Researcher: The target is a DUF771 domain-containing protein from Enterococcus.

Target sequence: MTQLIESKISIKIPSNLILIEKAKVLELENQSLIGQTWNAKDVTNRLGGKDIRDWKLVFYKHREEVDIKNGGFVKFPTRKGMPWKFHAKMTAHFIDNHWKEFMETKDRF

Starting nanobody, numbered sequentially along the chain: QLQLVESGGGLVQAGGSMRLSCAASRNLDFFIMGWHRQAPGKQRELVAKIDDDGTFYADSVKGRFTISRDNTKNTVYLQMNSLKVEDTAVYYCAAYEYKTFKTYWGQGTQVTVSS

Predicted complex (target, then binder):
Amino acid sequence: MTQLIESKISIKIPSNLILIEKAKVLELENQSLIGQTWNAKDVTNRLGGKDIRDWKLVFYKHREEVDIKNGGFVKFPTRKGMPWKFHAKMTAHFIDNHWKEFMETKDRF
Amino acid sequence: QLQLVESGGGLVQAGGSMRLSCAASRNLDFFIMGWHRQAPGKQRELVAKIDDDGTFYADSVKGRFTISRDNTKNTVYLQMNSLKVEDTAVYYCAAYEYKTFKTYWGQGTQVTVSS
């Protein structure tokens, strides 16, 4: 049996803090991309539906930096049918840092 | 700088086969390799291309042409089967450099398909 005593208090929230729902914290943590692996469709979706023929050229241009074999975050396909795999958080960061290059690159070959 | 040298062109009867070769002066690992063609009075068009993750063919040649490469010989091939008169064109080997997005072109080889 629980008895309840009620009183009214005012609590001032410091300007450097906020009150936030626990469910919202969990939602923001899921949006952080931590621990996620992306495939080619995820990259296409992140780039607003940009064609894989176009965006893959940017990853190939930077292959020496981004290839997992060189300590990067992209597992490149090495034969037909092999899937792309991406570290989601690092790839999102790379896309942001190279946004202009992604938007301007077209496969005109 | 990349040099591309085509060979294997010439005259062939409709329904015949021909194989084009393109020798590159450097390793192919950093390039998309391809074949384009230009018929008289028409714009140059992509025929086929090959990179590390696959091949692509124009609809007009799909099922009849096969692109392949031999990285040990720095050479790209275009096997052309069931040739038609409309395949008559100058065929250019091309290489698209990933690092620069620059395209290098060969001098072209004439393919003439007679009826």
């Amino acid at each position: 049996m629980t008895q309840l005593i009620e009183s009214k208090i005012s609590i001032k929230i410091p300007s450097n803090l906020i009150l936030i729902e626990k469910a919202k914290v969990l939602e923001l943590e899921n949006q952080s991309l931590i621990g996620q692996t992306w495939n080619a469709k995820d990259v296409t979706n992140r780039l607003g539906g940009k064609d894989i023929r176009d965006w893959k050229l940017v990853f190939y241009k930077h292959r020496e930096e981004v290839d997992i074999k060189n300590g990067g975050f992209v597992k490149f396909p090495t034969r037909k049918g092999m899937p792309w795999k991406f570290h989601a958080k690092m790839t999102a960061h790379f896309i942001d840092n190279h946004w202009k290059e992604f938007m301007e690159t077209k496969d005109r070959f | 700088q990349l040099q591309l040298v085509e060979s294997g062109g010439g005259l062939v009867q409709a329904g015949g086969s021909m194989r084009l070769s393109c020798a590159a002066s450097r390793n192919l690992d950093f390039f998309i390799m391809g074949w384009h063609r230009q018929a008289p009075g028409k714009q140059r068009e992509l025929v086929a291309k090959i990179d590390d993750d696959g091949t692509f063919y124009a609809d007009s040649v799909k099922g009849r042409f096969t692109i392949s490469r031999d990285n040990t010989k720095n050479t790209v091939y275009l096997q052309m089967n069931s040739l038609k008169v409309e395949d008559t064109a100058v065929y250019y080997c091309a290489a698209y450099e990933y690092k620069t997005f620059k395209t290098y072109w060969g001098q072209g080889t004439q393919v003439t398909v007679s009826s």

Modeller: Every structure and binding outcome here comes from prediction rather than measurement.

Researcher: The binder's Tyr98, in CDR3, rests against the target's Leu57 and Tyr60. Is Y98V expected to increase affinity?

Modeller: No, a decrease is expected, so the starting design remains the current lead. No reliable bound arrangement emerges. Valine is probably too short to cover the helical surface that the ring reaches.

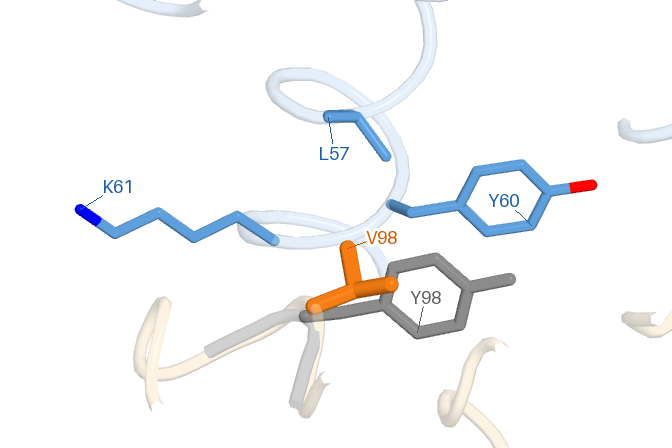
Y98V on the earlier pose near target Leu57, Tyr60 and Lys61, with the old side chain gray, the new one orange and target residues blue. Here and below, any dashes link polar atoms that lie close in one sampled model; the description keeps to bonds found in a majority of the models.

Researcher: In CDR2, Asp53 forms a salt bridge with target Lys56 and touches Pro77. Does D53E improve complementarity?

Modeller: No, predicted binding is about the same, and the edit is dropped. Glutamate keeps both contacts and adds packing against target Tyr60, a hydrogen bond to Trp84 and a backbone hydrogen bond with Lys80. The cost of ordering a longer side chain may offset these additions.

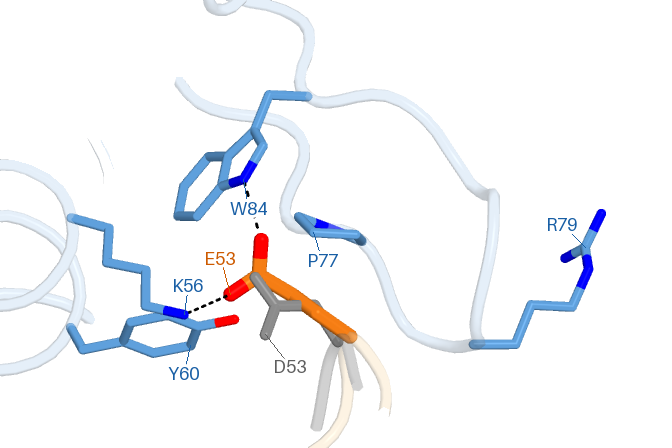
D53E with target Lys56, Tyr60, Pro77 and Trp84.

Researcher: Its CDR2 neighbour Asp52 pairs with target Arg63. True or false: replacing both aspartates through D52T/D53S weakens binding.

Modeller: False, predicted binding strengthens, and this variant becomes the current lead. Thr52 hydrogen-bonds to target Tyr60 and the Pro77 backbone, and touches Thr78. Ser53 hydrogen-bonds to target Lys56 and, through its backbone, to Tyr60, while nestling against Tyr60 and Trp84. The binder's Lys49 also gains a hydrogen bond to the backbone of target Phe109. Small hydroxyl groups seem to suit this site better than the two charges, though this variant cannot separate the edits.

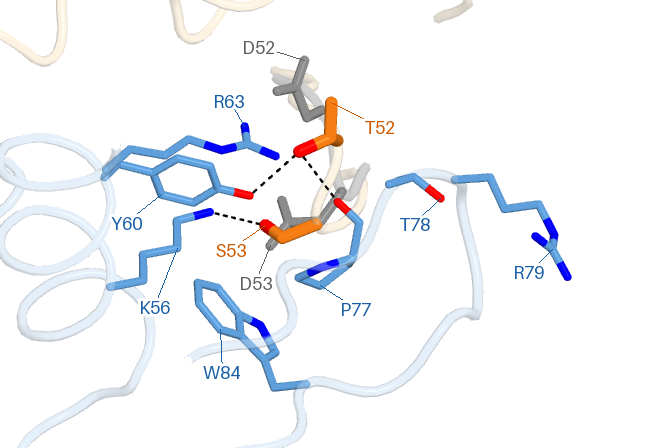
D52T/D53S with target Lys56, Tyr60, Arg63, Pro77, Thr78 and Trp84.

Researcher: Gly34 in CDR1 only grazes target Phe109. Does G34E loosen the binder's hold?

Modeller: Yes, the predicted hold is greatly reduced, so glycine stays. The variant has no dependable placement on the target. Glutamate probably brings both bulk and charge into a tight space beside the aromatic ring.

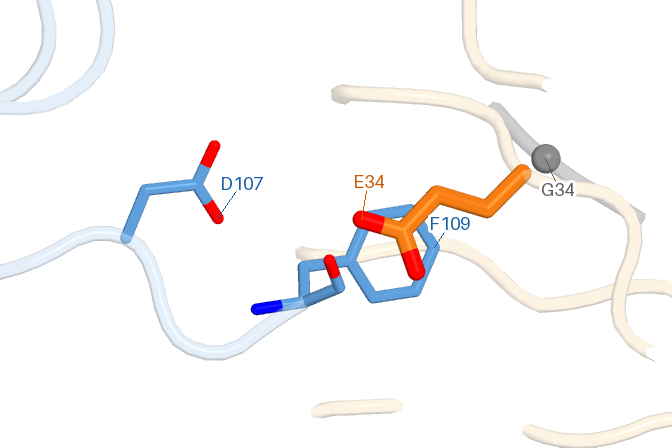
G34E on the earlier pose near target Asp107 and Phe109.

Researcher: Ile32 in CDR1 touches target Phe109, while Tyr96 in CDR3 touches both Leu57 and Phe109. Is I32L/Y96R expected to increase affinity?

Modeller: No, a decrease is expected, and the pair is set aside. Both new residues contact target Phe109, and Arg96 forms a salt bridge with Asp107. However, position 96 loses its Leu57 contact, and binder Lys49 loses its hydrogen bond to Phe109. The new charge pair may not repay those losses, but either edit could be responsible.

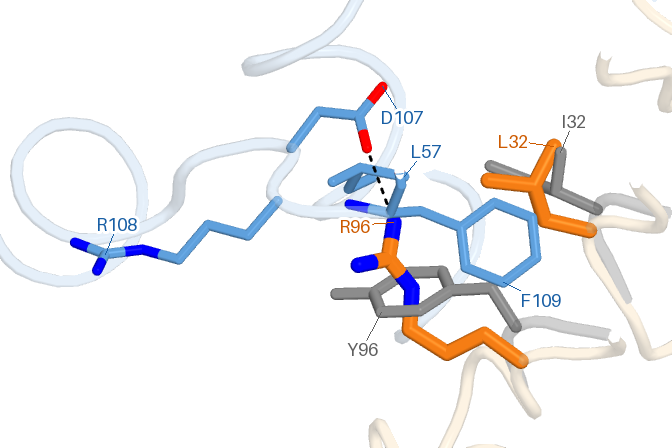
I32L/Y96R with target Leu57, Asp107, Arg108 and Phe109.

Researcher: Asp51 in CDR2 makes a salt bridge with target Lys56, and the binder's Tyr98 still covers Leu57 and Tyr60. Does D51A/Y98I improve the fit?

Modeller: No, modelled binding worsens sharply, and neither edit is kept. There is no trustworthy complex to inspect. Removing a charge pair and an aromatic ring together plausibly costs two anchors, in unknown proportions.

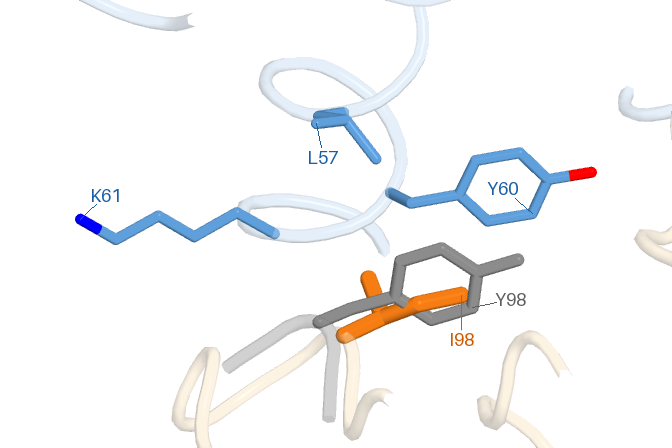
Y98I on the earlier pose near target Leu57, Tyr60 and Lys61.

Researcher: Ala94 in CDR3 sits against target Phe109. True or false: A94F makes the nanobody a weaker binder.

Modeller: True, it is predicted to be much weaker, so alanine stays. Its binding geometry is uncertain. Since a methyl group already reaches Phe109, a whole ring would probably compete for the space that the target residue needs.

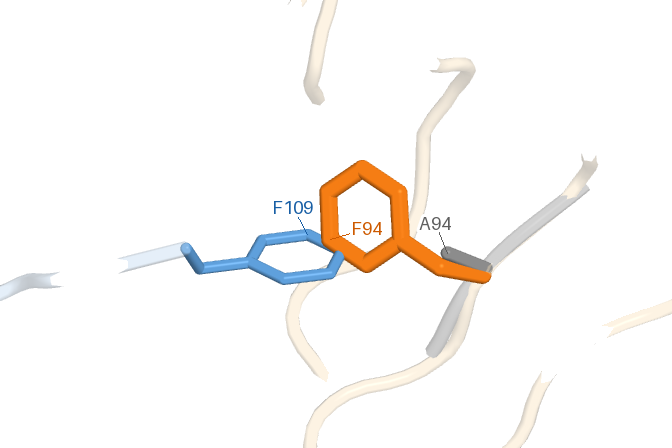
A94F on the earlier pose beside target Phe109.

Researcher: Returning to the binder's Ile32, which touches target Phe109, does I32L alone reduce the hold?

Modeller: No, the predicted hold becomes firmer, and I32L joins D52T/D53S in the current lead. Leu32 still touches Phe109, and binder Asp51 gains contact with target Tyr60. Moving the side chain's branch point may let the surfaces settle together more comfortably. This also points to Y96R as the liability in I32L/Y96R.

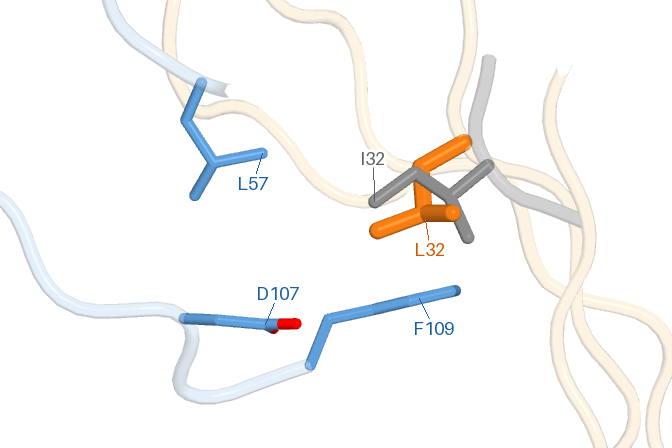
I32L with target Leu57, Asp107 and Phe109.

Researcher: With Leu32 now against target Phe109, is L32Y expected to raise affinity?

Modeller: No, a large decrease is expected, and leucine is retained. No convincing bound structure emerges. A site that accepts isoleucine and leucine likely lacks room for a rigid ring tipped with a hydroxyl.

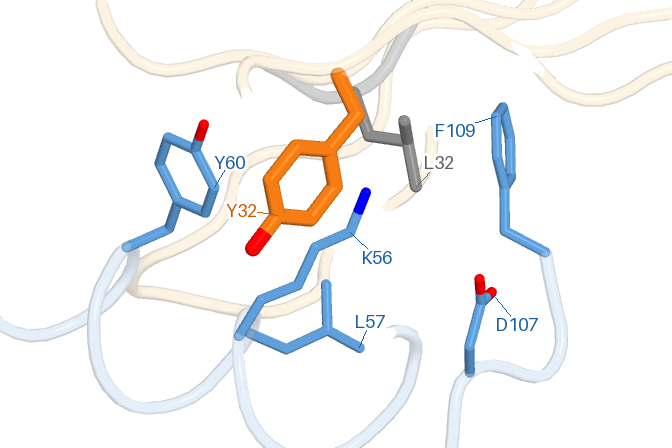
L32Y on the earlier pose near target Lys56, Leu57, Tyr60 and Phe109.

Researcher: The binder's Thr52 contacts target Tyr60, Pro77 and Thr78, and its Tyr98 lies on Leu57 and Tyr60. Does T52D/Y98R improve complementarity?

Modeller: No, computed binding is far worse, and the current lead stands. The new contacts cannot be assigned reliably. Aspartate may disrupt threonine's hydrogen bonds, and arginine may cover a hydrophobic patch poorly, but the two effects are entangled here.

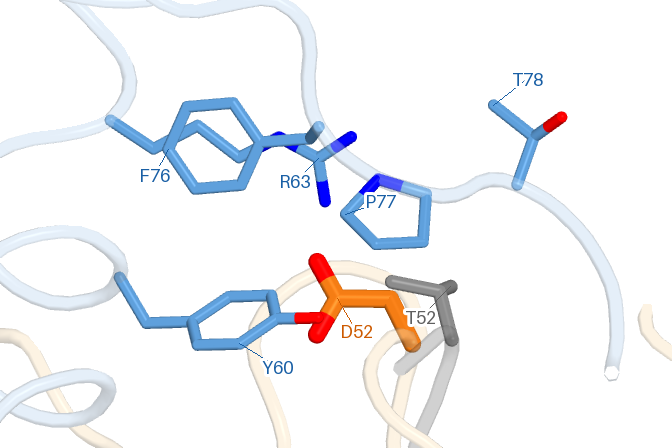
T52D on the earlier pose near target Tyr60, Arg63, Pro77 and Thr78.

Researcher: True or false: Y98M, which replaces the binder's ring on target Leu57 and Tyr60 with a flexible hydrophobic chain, weakens binding.

Modeller: True, predicted binding becomes much weaker, so Tyr98 stays. The complex is too uncertain to read contacts from. Together with the valine result, this suggests that hydrophobicity is insufficient and that the site prefers tyrosine's broad, flat face.

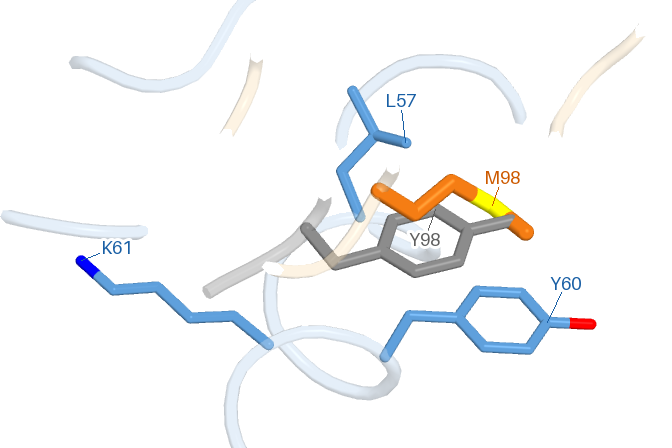
Y98M with target Leu57, Tyr60 and Lys61.

Researcher: The binder's Asp51 pairs with target Lys56 and now touches Tyr60 too. Does D51M reduce the hold?

Modeller: Yes, the modelled hold drops steeply, and aspartate is kept. The variant finds no well-defined position on the target. Methionine cannot form the salt bridge, which probably matters here, and its extra length may also crowd the site.

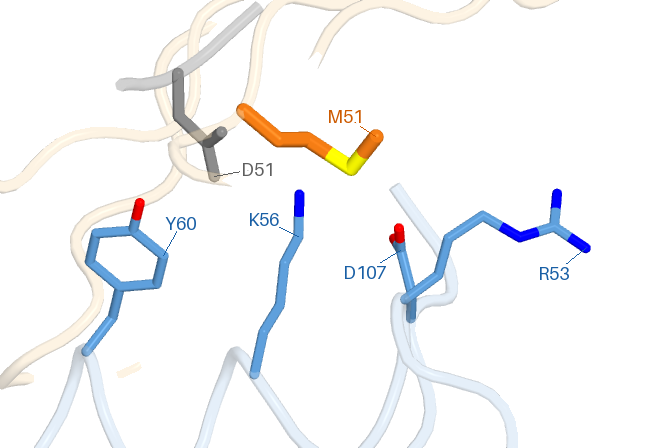
D51M on the earlier pose near target Arg53, Lys56, Tyr60 and Asp107.

Researcher: The binder's Ser53 hydrogen-bonds to target Lys56 and Tyr60 and lies against Trp84. Is S53V expected to increase affinity?

Modeller: No, a large decrease is expected, so serine stays. No reliable arrangement is predicted. Serine, aspartate and glutamate all offer Lys56 an oxygen, whereas valine cannot, so lost polarity is a likelier explanation than size alone.

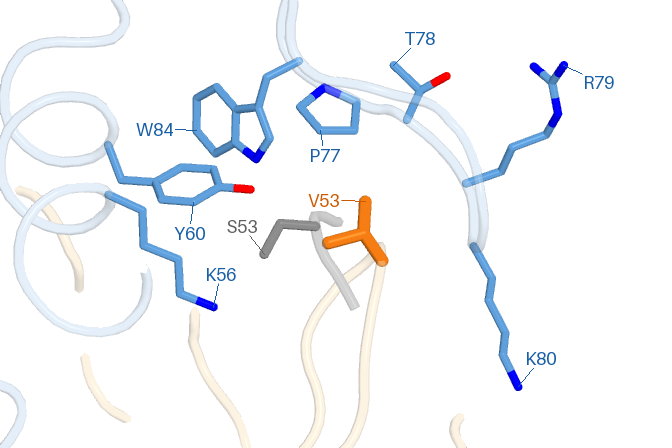
S53V with target Lys56, Tyr60, Pro77 and Trp84.

Researcher: The binder's Thr52 hydrogen-bonds to target Tyr60 and the Pro77 backbone, and touches Thr78. Does T52D by itself improve the fit?

Modeller: No, predicted binding worsens greatly, and threonine remains. Asp52 regains the salt bridge with target Arg63, which binder Phe30 now touches as well. But threonine's contacts disappear, as does the hydrogen bond from binder Lys49 to target Phe109. That network appears more valuable than the charge pair, perhaps because a charged aspartate cannot donate a hydrogen bond to a backbone carbonyl.

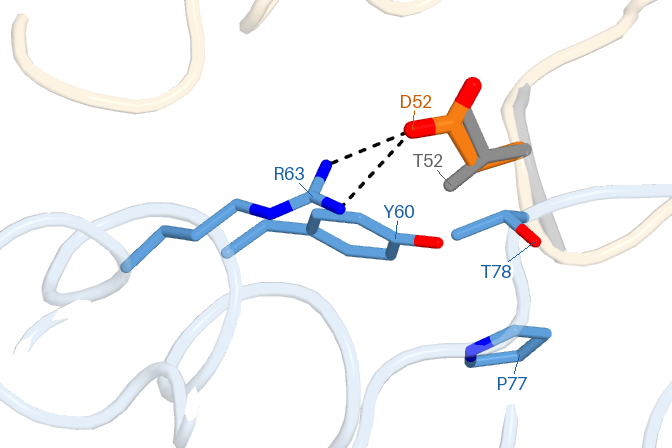
T52D with target Tyr60, Arg63, Pro77 and Thr78.

Researcher: The binder's Ser53 meets target Lys56, Tyr60 and Trp84, while its Ala94 meets Phe109. True or false: S53L/A94D makes a weaker binder.

Modeller: True, it is predicted to be far weaker, and both edits are discarded. No credible complex emerges. Leucine removes a polar partner for Lys56, and aspartate puts charge beside Phe109, so either or both could explain the loss.

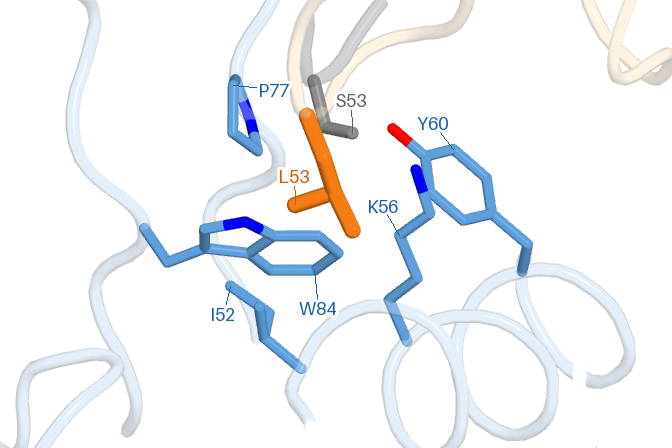
S53L on the earlier pose near target Lys56, Tyr60, Pro77 and Trp84.

Researcher: Ala95 in CDR3 makes only glancing contact with target Phe109. Does A95Q loosen the hold?

Modeller: Yes, the predicted hold is much reduced, so alanine stays. The bound geometry is unresolved, and so slight a contact does not explain the result. Glutamine might disturb the packing at the base of CDR3.

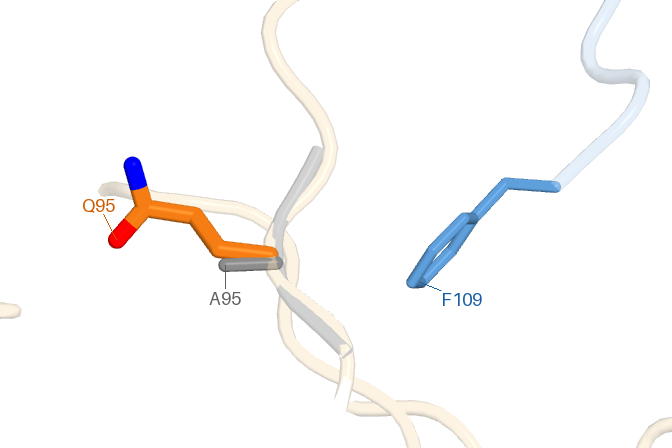
A95Q on the earlier pose beside target Phe109.

Researcher: Phe101 in CDR3 leans on target Lys61. Is F101G expected to increase affinity?

Modeller: Yes, a large increase is expected, and F101G enters the current lead. Gly101 has no persistent contact with the target, so its contacts do not explain the gain. Removing the ring may relieve crowding, or glycine may allow a more favorable loop shape.

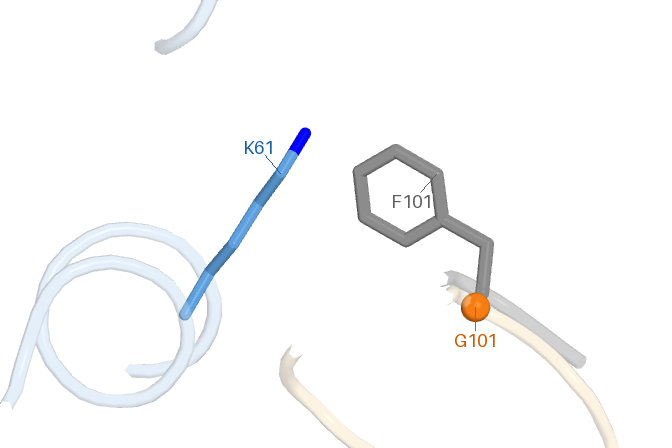
F101G beside target Lys61.

Researcher: Which variant ranks highest overall?

Modeller: The one carrying I32L/D52T/D53S/F101G. It is predicted to bind far better than the starting design, with a confidently modelled interface.

Its sequence is: QLQLVESGGGLVQAGGSMRLSCAASRNLDFFLMGWHRQAPGKQRELVAKIDTSGTFYADSVKGRFTISRDNTKNTVYLQMNSLKVEDTAVYYCAAYEYKTGKTYWGQGTQVTVSS

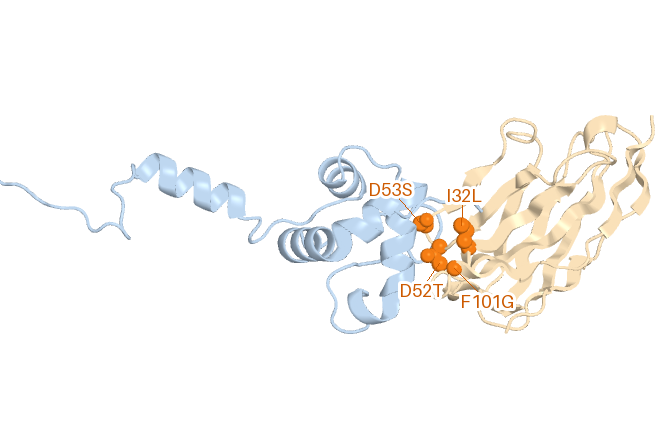
The whole final complex, with the target pale blue, the binder pale orange and side chains that differ from the start as orange spheres.

Researcher: What does this target want from a binder?

Modeller: The predictions favor a snug enclosure for target Phe109, built from the binder's Leu32, Lys49, Ala94, Tyr96 and Thr103, with Lys49 also pairing with target Asp107. Leucine is preferred at binder position 32, and positions 34, 94 and 95 do best left small.

Around target Lys56, Tyr60 and Pro77, they favor a polar CDR2, with Asp51 supplying a salt bridge and Thr52 and Ser53 supplying compact hydrogen-bonding groups. Along the target's helical surface, binder Tyr98 covers Leu57 and Tyr60 with its ring. Binder Phe56 touches target Arg53 and binder Lys99 pairs with target Glu64, though no variant tests those two. At binder position 101, glycine is strongly favored over phenylalanine.

The predictions argue against adding bulk or charge around target Phe109, placing hydrophobic residues at binder positions 51 or 53, returning aspartate to 52, or giving up the ring at 98. An extra contact, even a salt bridge, does not by itself mean better predicted binding.